Editing a nanobody against 5-carboxymethyl-2-hydroxymuconate isomerase

Our target was this isomerase from Hyphomicrobiales: MPNMKIYVDRSLPEQSQLNIEAALVPLSKLLCERLDVNINACQFAVIPVYAMANLPAVNLELFLLPKAERTRQKLMDLAREIQQLVGDAAITQVAVRISQLDPATFIALK

Our binder began as this nanobody, numbered sequentially rather than by an antibody scheme: QVQLQESGGGLVQPGGSLRLSCAASGFRFELFSMSWVRQAPGKGLEVVSDIKGFLGQIYYADSVRGRFTISRDNAKNTLYLQMNSLKPEDTAVYYCAKLFRLGGRRQYEYRGPGTQVTVSS

Modelled complex:
């Protein structure tokens, strides 16, 4: 159920964009471990965009369902790890947002 | 909790060799870039060498290139620095660090307590 979208400003150097794409593999390993999910439950994408100037060139959003073990502190630690991993790959500032979805209203069809 | 512990420092004569080790735990070592940094007496932190996690690239500072070799053993969660042809200028506390960037700047918040290397007659 983890769904991650990495919005990458199109002005970022091509090598940084390629490095972010390559980071999808270690990101999947990290999320599977930290969230205790199989890779088949994950959906990750890198999305090129035109972004506002003077903001982080990489913006990452992660949607997941709440679970008791997914405390605020654990999710803050995960967000830091994601930021570190992607920021080192892209050599740029990375913004990270994690949102928990409401199970009562969330609908996903495969 | 990120935990890093350096070892292998000591006193050595000029021209000698040392091998530093860094035991890592509390994170997926193989995914993250690692760094050796040092602080000589009266100086700030200096980057010695970086090794990328999943990208595999290695960087050396000019002052150590050709003399030092960084390596990692991902199965043992261990980072190494082989230091050959040591000079008095290499005297410093050597730190193992989990490398990351905030705002484009390298950060060394996650580092061990360091190991002293002294190169002296």
């Amino acid at each position: 159920m983890p769904n991650m979208k990495i919005y990458v400003d199109r002005s970022l150097p091509e090598q940084s964009q390629l490095n972010i794409e390559a980071a999808l593999v270690p990101l999947s390993k990290l999320l599977c471990e930290r969230l205790d999910v199989n890779i088949n439950a994950c959906q990750f994408a890198v999305i090129p965009v035109y972004a506002m100037a003077n903001l982080p060139a990489v913006n990452l959003e992660l949607f997941l369902l709440p679970k008791a073990e997914r405390t605020r502190q654990k999710l803050m630690d995960l967000a830091r790890e994601i930021q570190q991993l992607v920021g080192d790959a892209a050599i740029t500032q990375v913004a990270v947002r994690i949102s928990q979805l409401d199970p009562a209203t969330f609908i996903a069809l495969k | 909790q990120v935990q890093l512990q350096e070892s292998g420092g000591g006193l050595v004569q000029p021209g000698g060799s040392l091998r530093l080790s860094c035991a890592a735990s509390g994170f997926r070592f193989e995914l993250f870039s690692m760094s050796w940094v040092r602080q000589a007496p009266g100086k700030g932190l200096e980057v010695v060498s970086d090794i990328k996690g999943f990208l595999g690239q290695i960087y050396y500072a000019d002052s150590v290139r050709g003399r030092f070799t960084i390596s990692r053993d991902n199965a043992k969660n261990t980072l190494y620095l082989q230091m050959n042809s040591l000079k008095p200028e290499d005297t410093a506390v050597y730190y193992c660090a989990k490398l990351f960037r905030l705002g484009g700047r390298r950060q060394y918040e996650y580092r061990g307590p360091g190991t002293q290397v002294t190169v002296s007659s």

The site was mostly helical, with nonpolar target residues such as P26, L30 and L85 among polar ones such as E33, Q84 and D88. All three of the nanobody's binding loops, CDR1 to CDR3, reached it. Each trial edited the best design so far, which we'll call the template. Every structure and every effect of an edit was inferred by computation, not measured.

Trial 1. We began in CDR1 with F27S and R28Y. F27 had no steady partner, while R28 formed a salt bridge with target E33 and hydrogen-bonded to the backbone of target K29. With these edits, predicted binding went down sharply. No reliable pose emerged, so neither edit could be singled out.

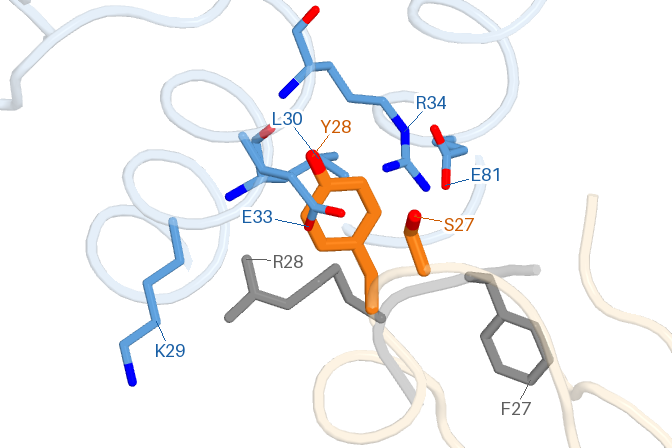
R28Y and F27S laid onto the earlier pose near target K29, E33 and R34, with old side chains gray, new ones orange and target residues blue. These views use one predicted model apiece and draw its polar contacts as dashes; a bond that most other predictions lack is treated as absent in the text.

Trial 2. Next came F100M and R101S in CDR3, where F100 rested on target Q84 and R101 on target I91. Basically, the pair pushed predicted binding downward. The new contacts were uncertain, but losing either the ring or the long arginine may have cost contact surface.

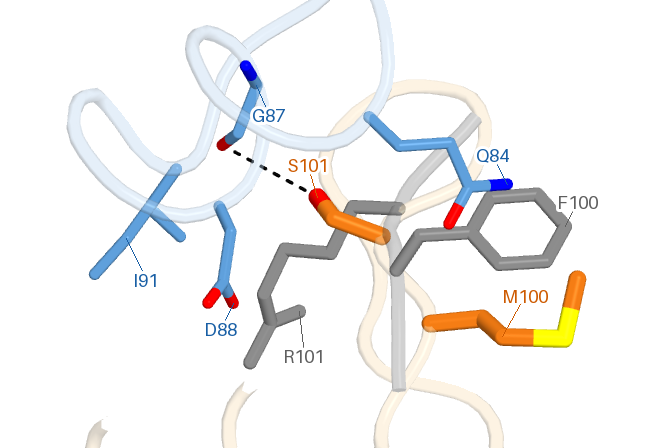
R101S and F100M near target Q84, D88 and I91.

Trial 3. F32V replaced a CDR1 ring that lay against target E81 and L85. If tested, it was expected to come out far behind the template. The binder could not be placed reliably. Valine was probably too short to fill the ring's space.

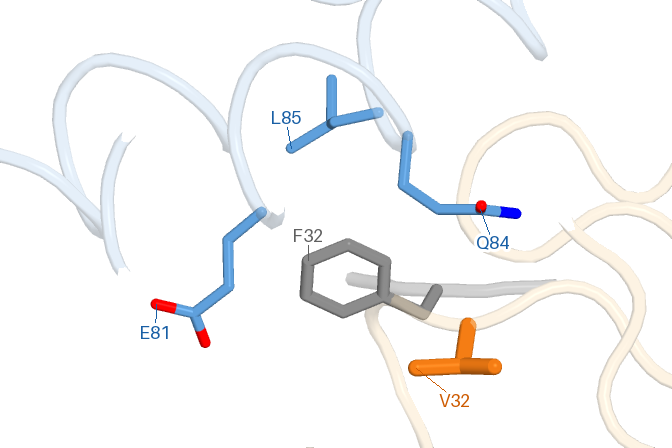
F32V near target E81, Q84 and L85.

Trial 4. R28T removed the arginine that engaged target E33 and K29. With this edit, predicted binding stayed about where it was, and the template stood. Threonine hydrogen-bonded to target E33 and R34, and binder E30 gained a salt bridge with target K29, perhaps compensating for the lost bonds.

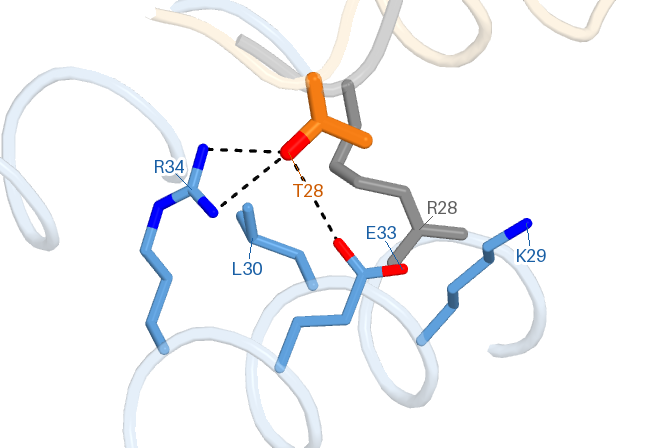
R28T near target K29, E33 and R34.

Trial 5. R28L replaced that same arginine, and L31F replaced a leucine touching target P26 and L30. Basically, the pair moved predicted binding almost nowhere, and was not kept. L28 lay against target L30, E33 and R34, and F31 against target P26 and K29. Nonpolar contact may have offset the missing salt bridge.

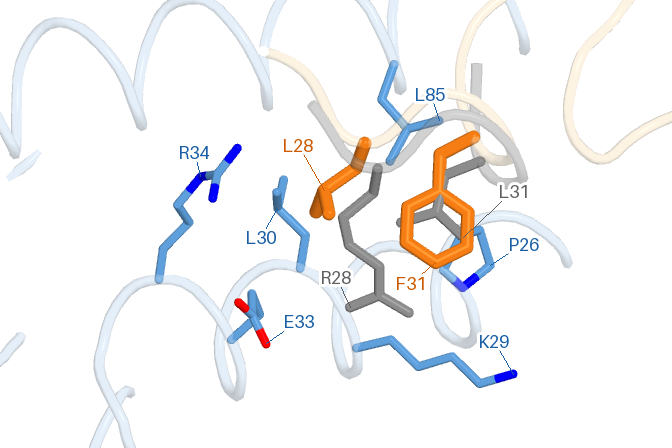
L31F and R28L near target P26, K29, L30 and E33.

Trial 6. S33W changed a CDR1 serine that hydrogen-bonded to target D88. The prediction put it far behind the template. No dependable pose was found. Tryptophan lacks the hydroxyl and was probably too bulky for this spot.

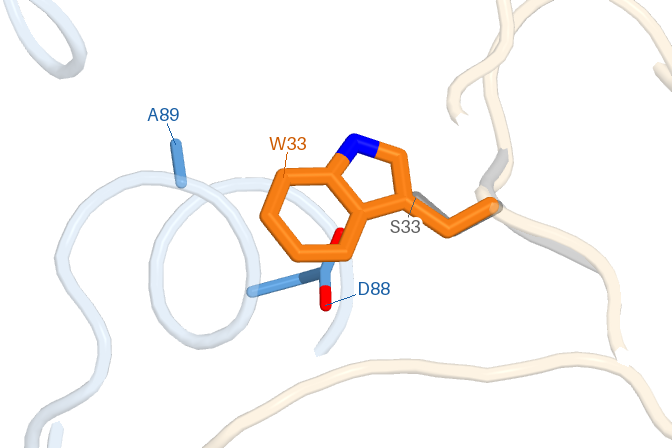
S33W laid onto the earlier pose near target D88 and A89.

Trial 7. F32Y added a hydroxyl to the ring beside target E81 and L85, and L102G removed a CDR3 side chain that grazed target Q83. With both made, modelled binding went down. The pose was unresolved. A hydroxyl may suit that surface poorly, or glycine may have loosened the loop.

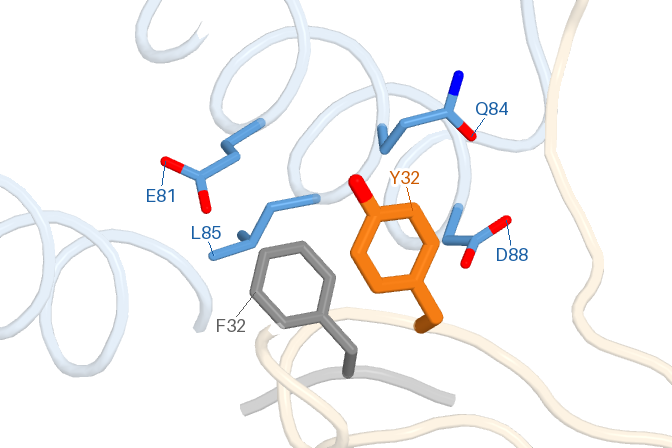
F32Y near target E81, Q84 and L85.

Trial 8. R28N and K98N replaced the arginine paired with target E33 and a CDR3 lysine hydrogen-bonded to target Q84. Basically, they pushed expected binding downward. The contacts could not be read, though asparagine may have been too short at either position.

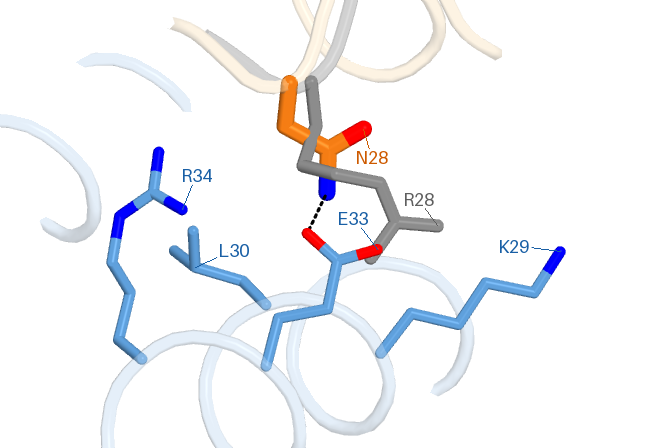
R28N near target K29, E33 and R34.

Trial 9. E30D shortened an acidic CDR1 side chain that had no steady target partner. If tested, it was expected to come out ahead of the template, so it was carried forward. D30 had no steady partner either, and the contacts did not explain the gain.

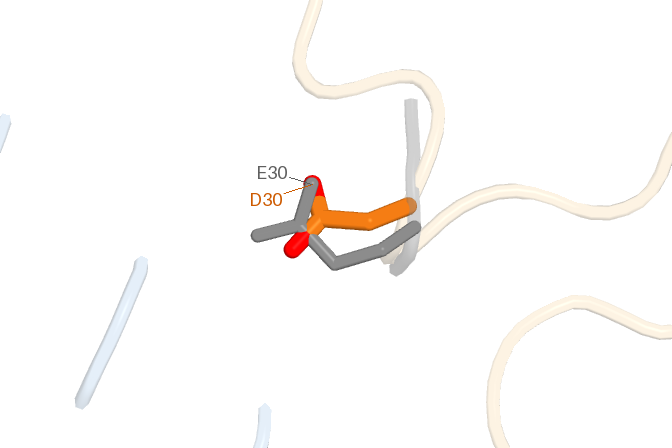
E30D, with no target residue close enough to be drawn.

Trial 10. R28L now came alone, replacing the arginine still paired with target E33. With this edit, predicted binding stayed roughly put, as did the template. Leucine touched target L30, E33 and R34, while binder F32 lost a contact with target Q84. The positive charge appeared dispensable here.

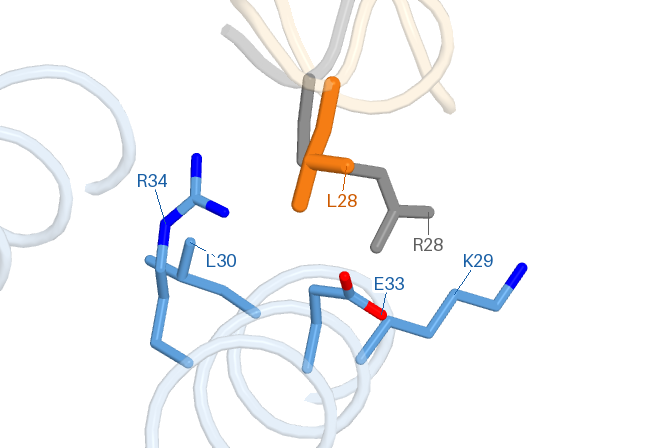
R28L near target L30, E33 and R34.

Trial 11. L31Y enlarged the leucine against target P26 and L30, and G103N gave a side chain to a CDR3 glycine skimming target T92 and Q93. Basically, they drove predicted binding steeply downward. There was no trustworthy pose. Tyrosine may have crowded the helix, or the loop may have needed glycine's flexibility.

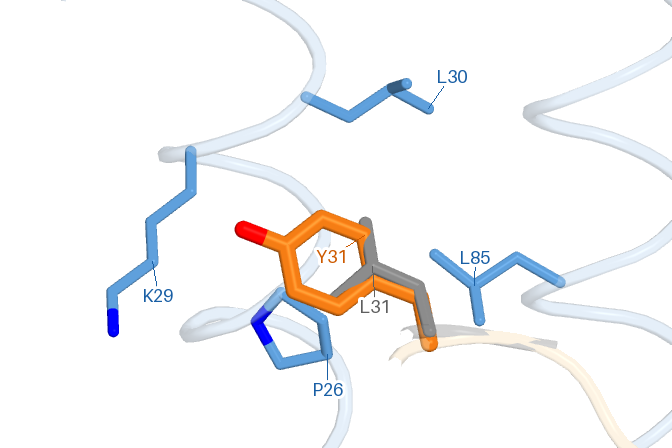
L31Y near target P26, L30 and L85.

Trial 12. F27E put an acid in place of a ring that only brushed target R34. It was predicted to finish far behind the template. The pose was uncertain, and so slight a contact hardly explained the loss. Since trial 1 also removed this ring, F27 may have supported the shape of CDR1.

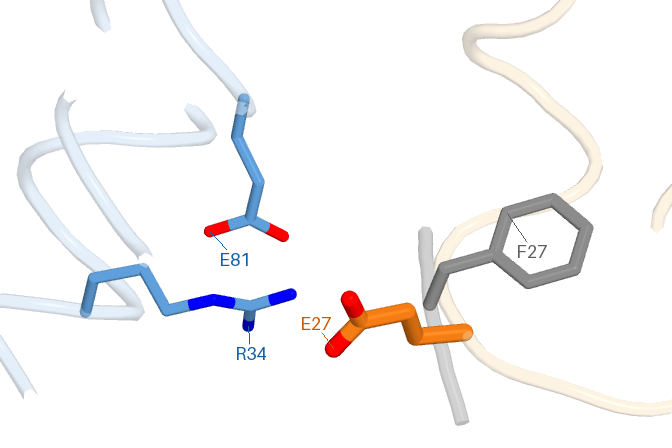
F27E near target R34 and E81.

Trial 13. K52S removed a CDR2 salt bridge with target D88, and E109D shortened a CDR3 residue with no steady partner. With these edits, predicted binding went up, and both joined the template. S52 made no lasting contact, but D109 hydrogen-bonded to target Q84, and binder L55 reached target A89. Either the new bond or the room left by lysine could have helped.

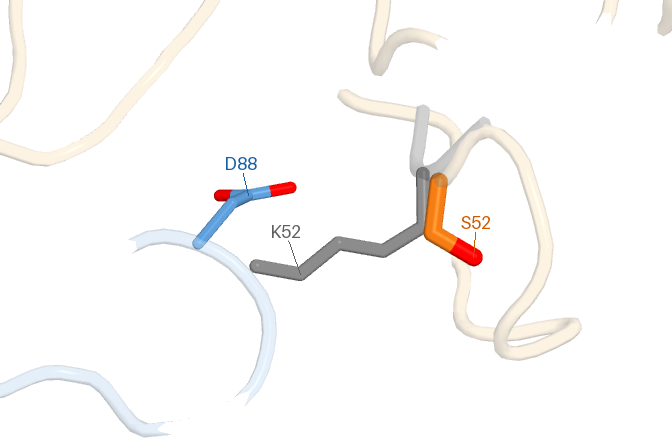
K52S near target D88.

Trial 14. R28L again replaced the partner of target E33, this time with L99H, at a CDR3 position lacking steady contact. Basically, the pair pushed predicted binding upward, and both were kept. L28 met target L30 and E33, and H99 lightly touched target D88. Binder L55 lost target A89, and binder R101 lost a salt bridge with target D88. Because R28L alone had been neutral, histidine may have mattered more, although the template had since changed.

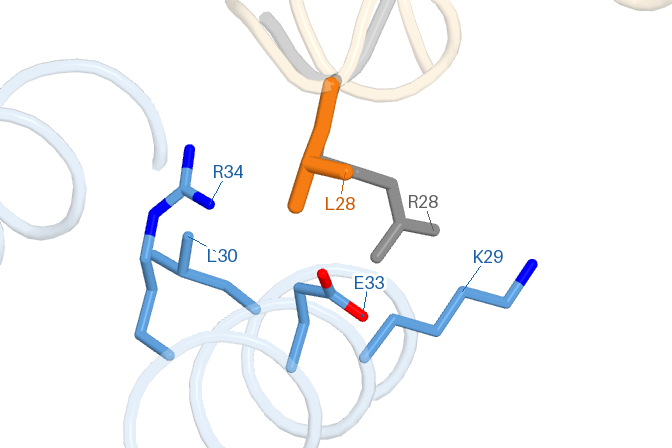
R28L near target K29, L30 and E33.

Trial 15. F32R and F100P replaced two rings, F32 against target E81, Q84 and L85, and F100 against target Q84. If tested, the pair was expected to fall far behind the template. No clear pose remained. Charge beside target L85 could have been costly, as could proline's constraint on CDR3.

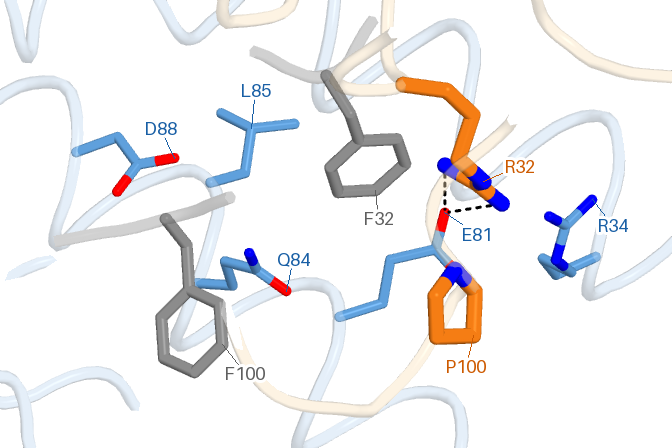
F32R and F100P near target E81, Q84 and L85.

Trial 16. F54Y and L55Y changed CDR2, where F54 sat among target A22, A23, P26 and L85, and L55 touched target N19. With both made, predicted binding went down. Y54 now met target A22, V25 and P26, leaving L85, while Y55 moved to target A23 and A89. The larger, more polar pair probably fitted this nonpolar patch less well.

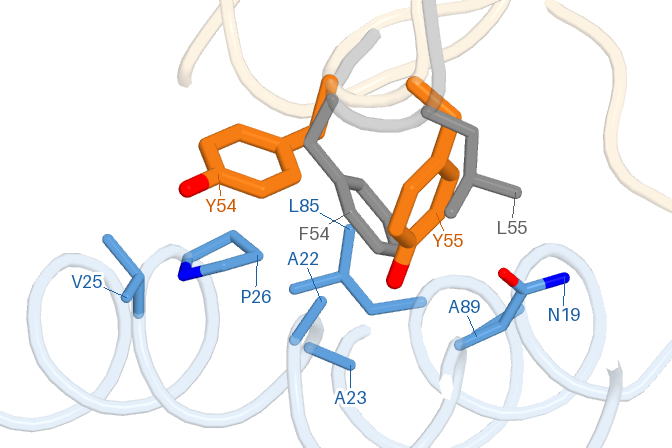
F54Y and L55Y near target N19, A22, A23, P26 and A89.

The best design came from trial 14 and carried R28L, E30D, K52S, L99H and E109D. Its predicted binding was far better than the starting design's, with moderate confidence in the modelled interface.

Here was its sequence: QVQLQESGGGLVQPGGSLRLSCAASGFLFDLFSMSWVRQAPGKGLEVVSDISGFLGQIYYADSVRGRFTISRDNAKNTLYLQMNSLKPEDTAVYYCAKHFRLGGRRQYDYRGPGTQVTVSS

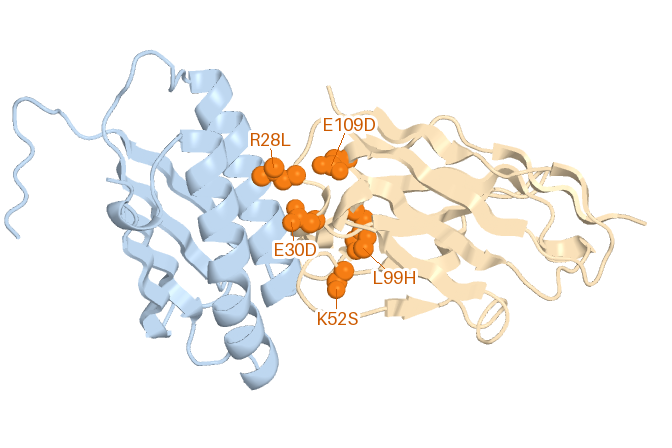
The whole final complex, with the target pale blue, the binder pale orange and side chains that differ from the start as orange spheres.

So what did this target want? The predictions favored nonpolar side chains against its helices: binder L31 by target P26 and L30, binder F32 by target E81, Q84 and L85, and binder F54 by target A22, A23, P26 and L85. Around these, they favored a small hydrogen-bonding residue, binder S33, at target D88, while target Q84 took hydrogen bonds from binder K98 and D109 and contact from the F100 ring. Binder R101 and G103 bonded through their backbones to target D88 and T92, respectively.

Binder position 28 tolerated arginine, threonine or leucine, and neither starting salt bridge was needed in the best design. The predictions also favored binder D30, the S52 and D109 pair, and H99 alongside L28. They argued against shrinking F32, putting bulk at 33 or making F27 acidic, and, on paired edits only, against tyrosines at 31, 32, 54 and 55 or giving up the ring at 100.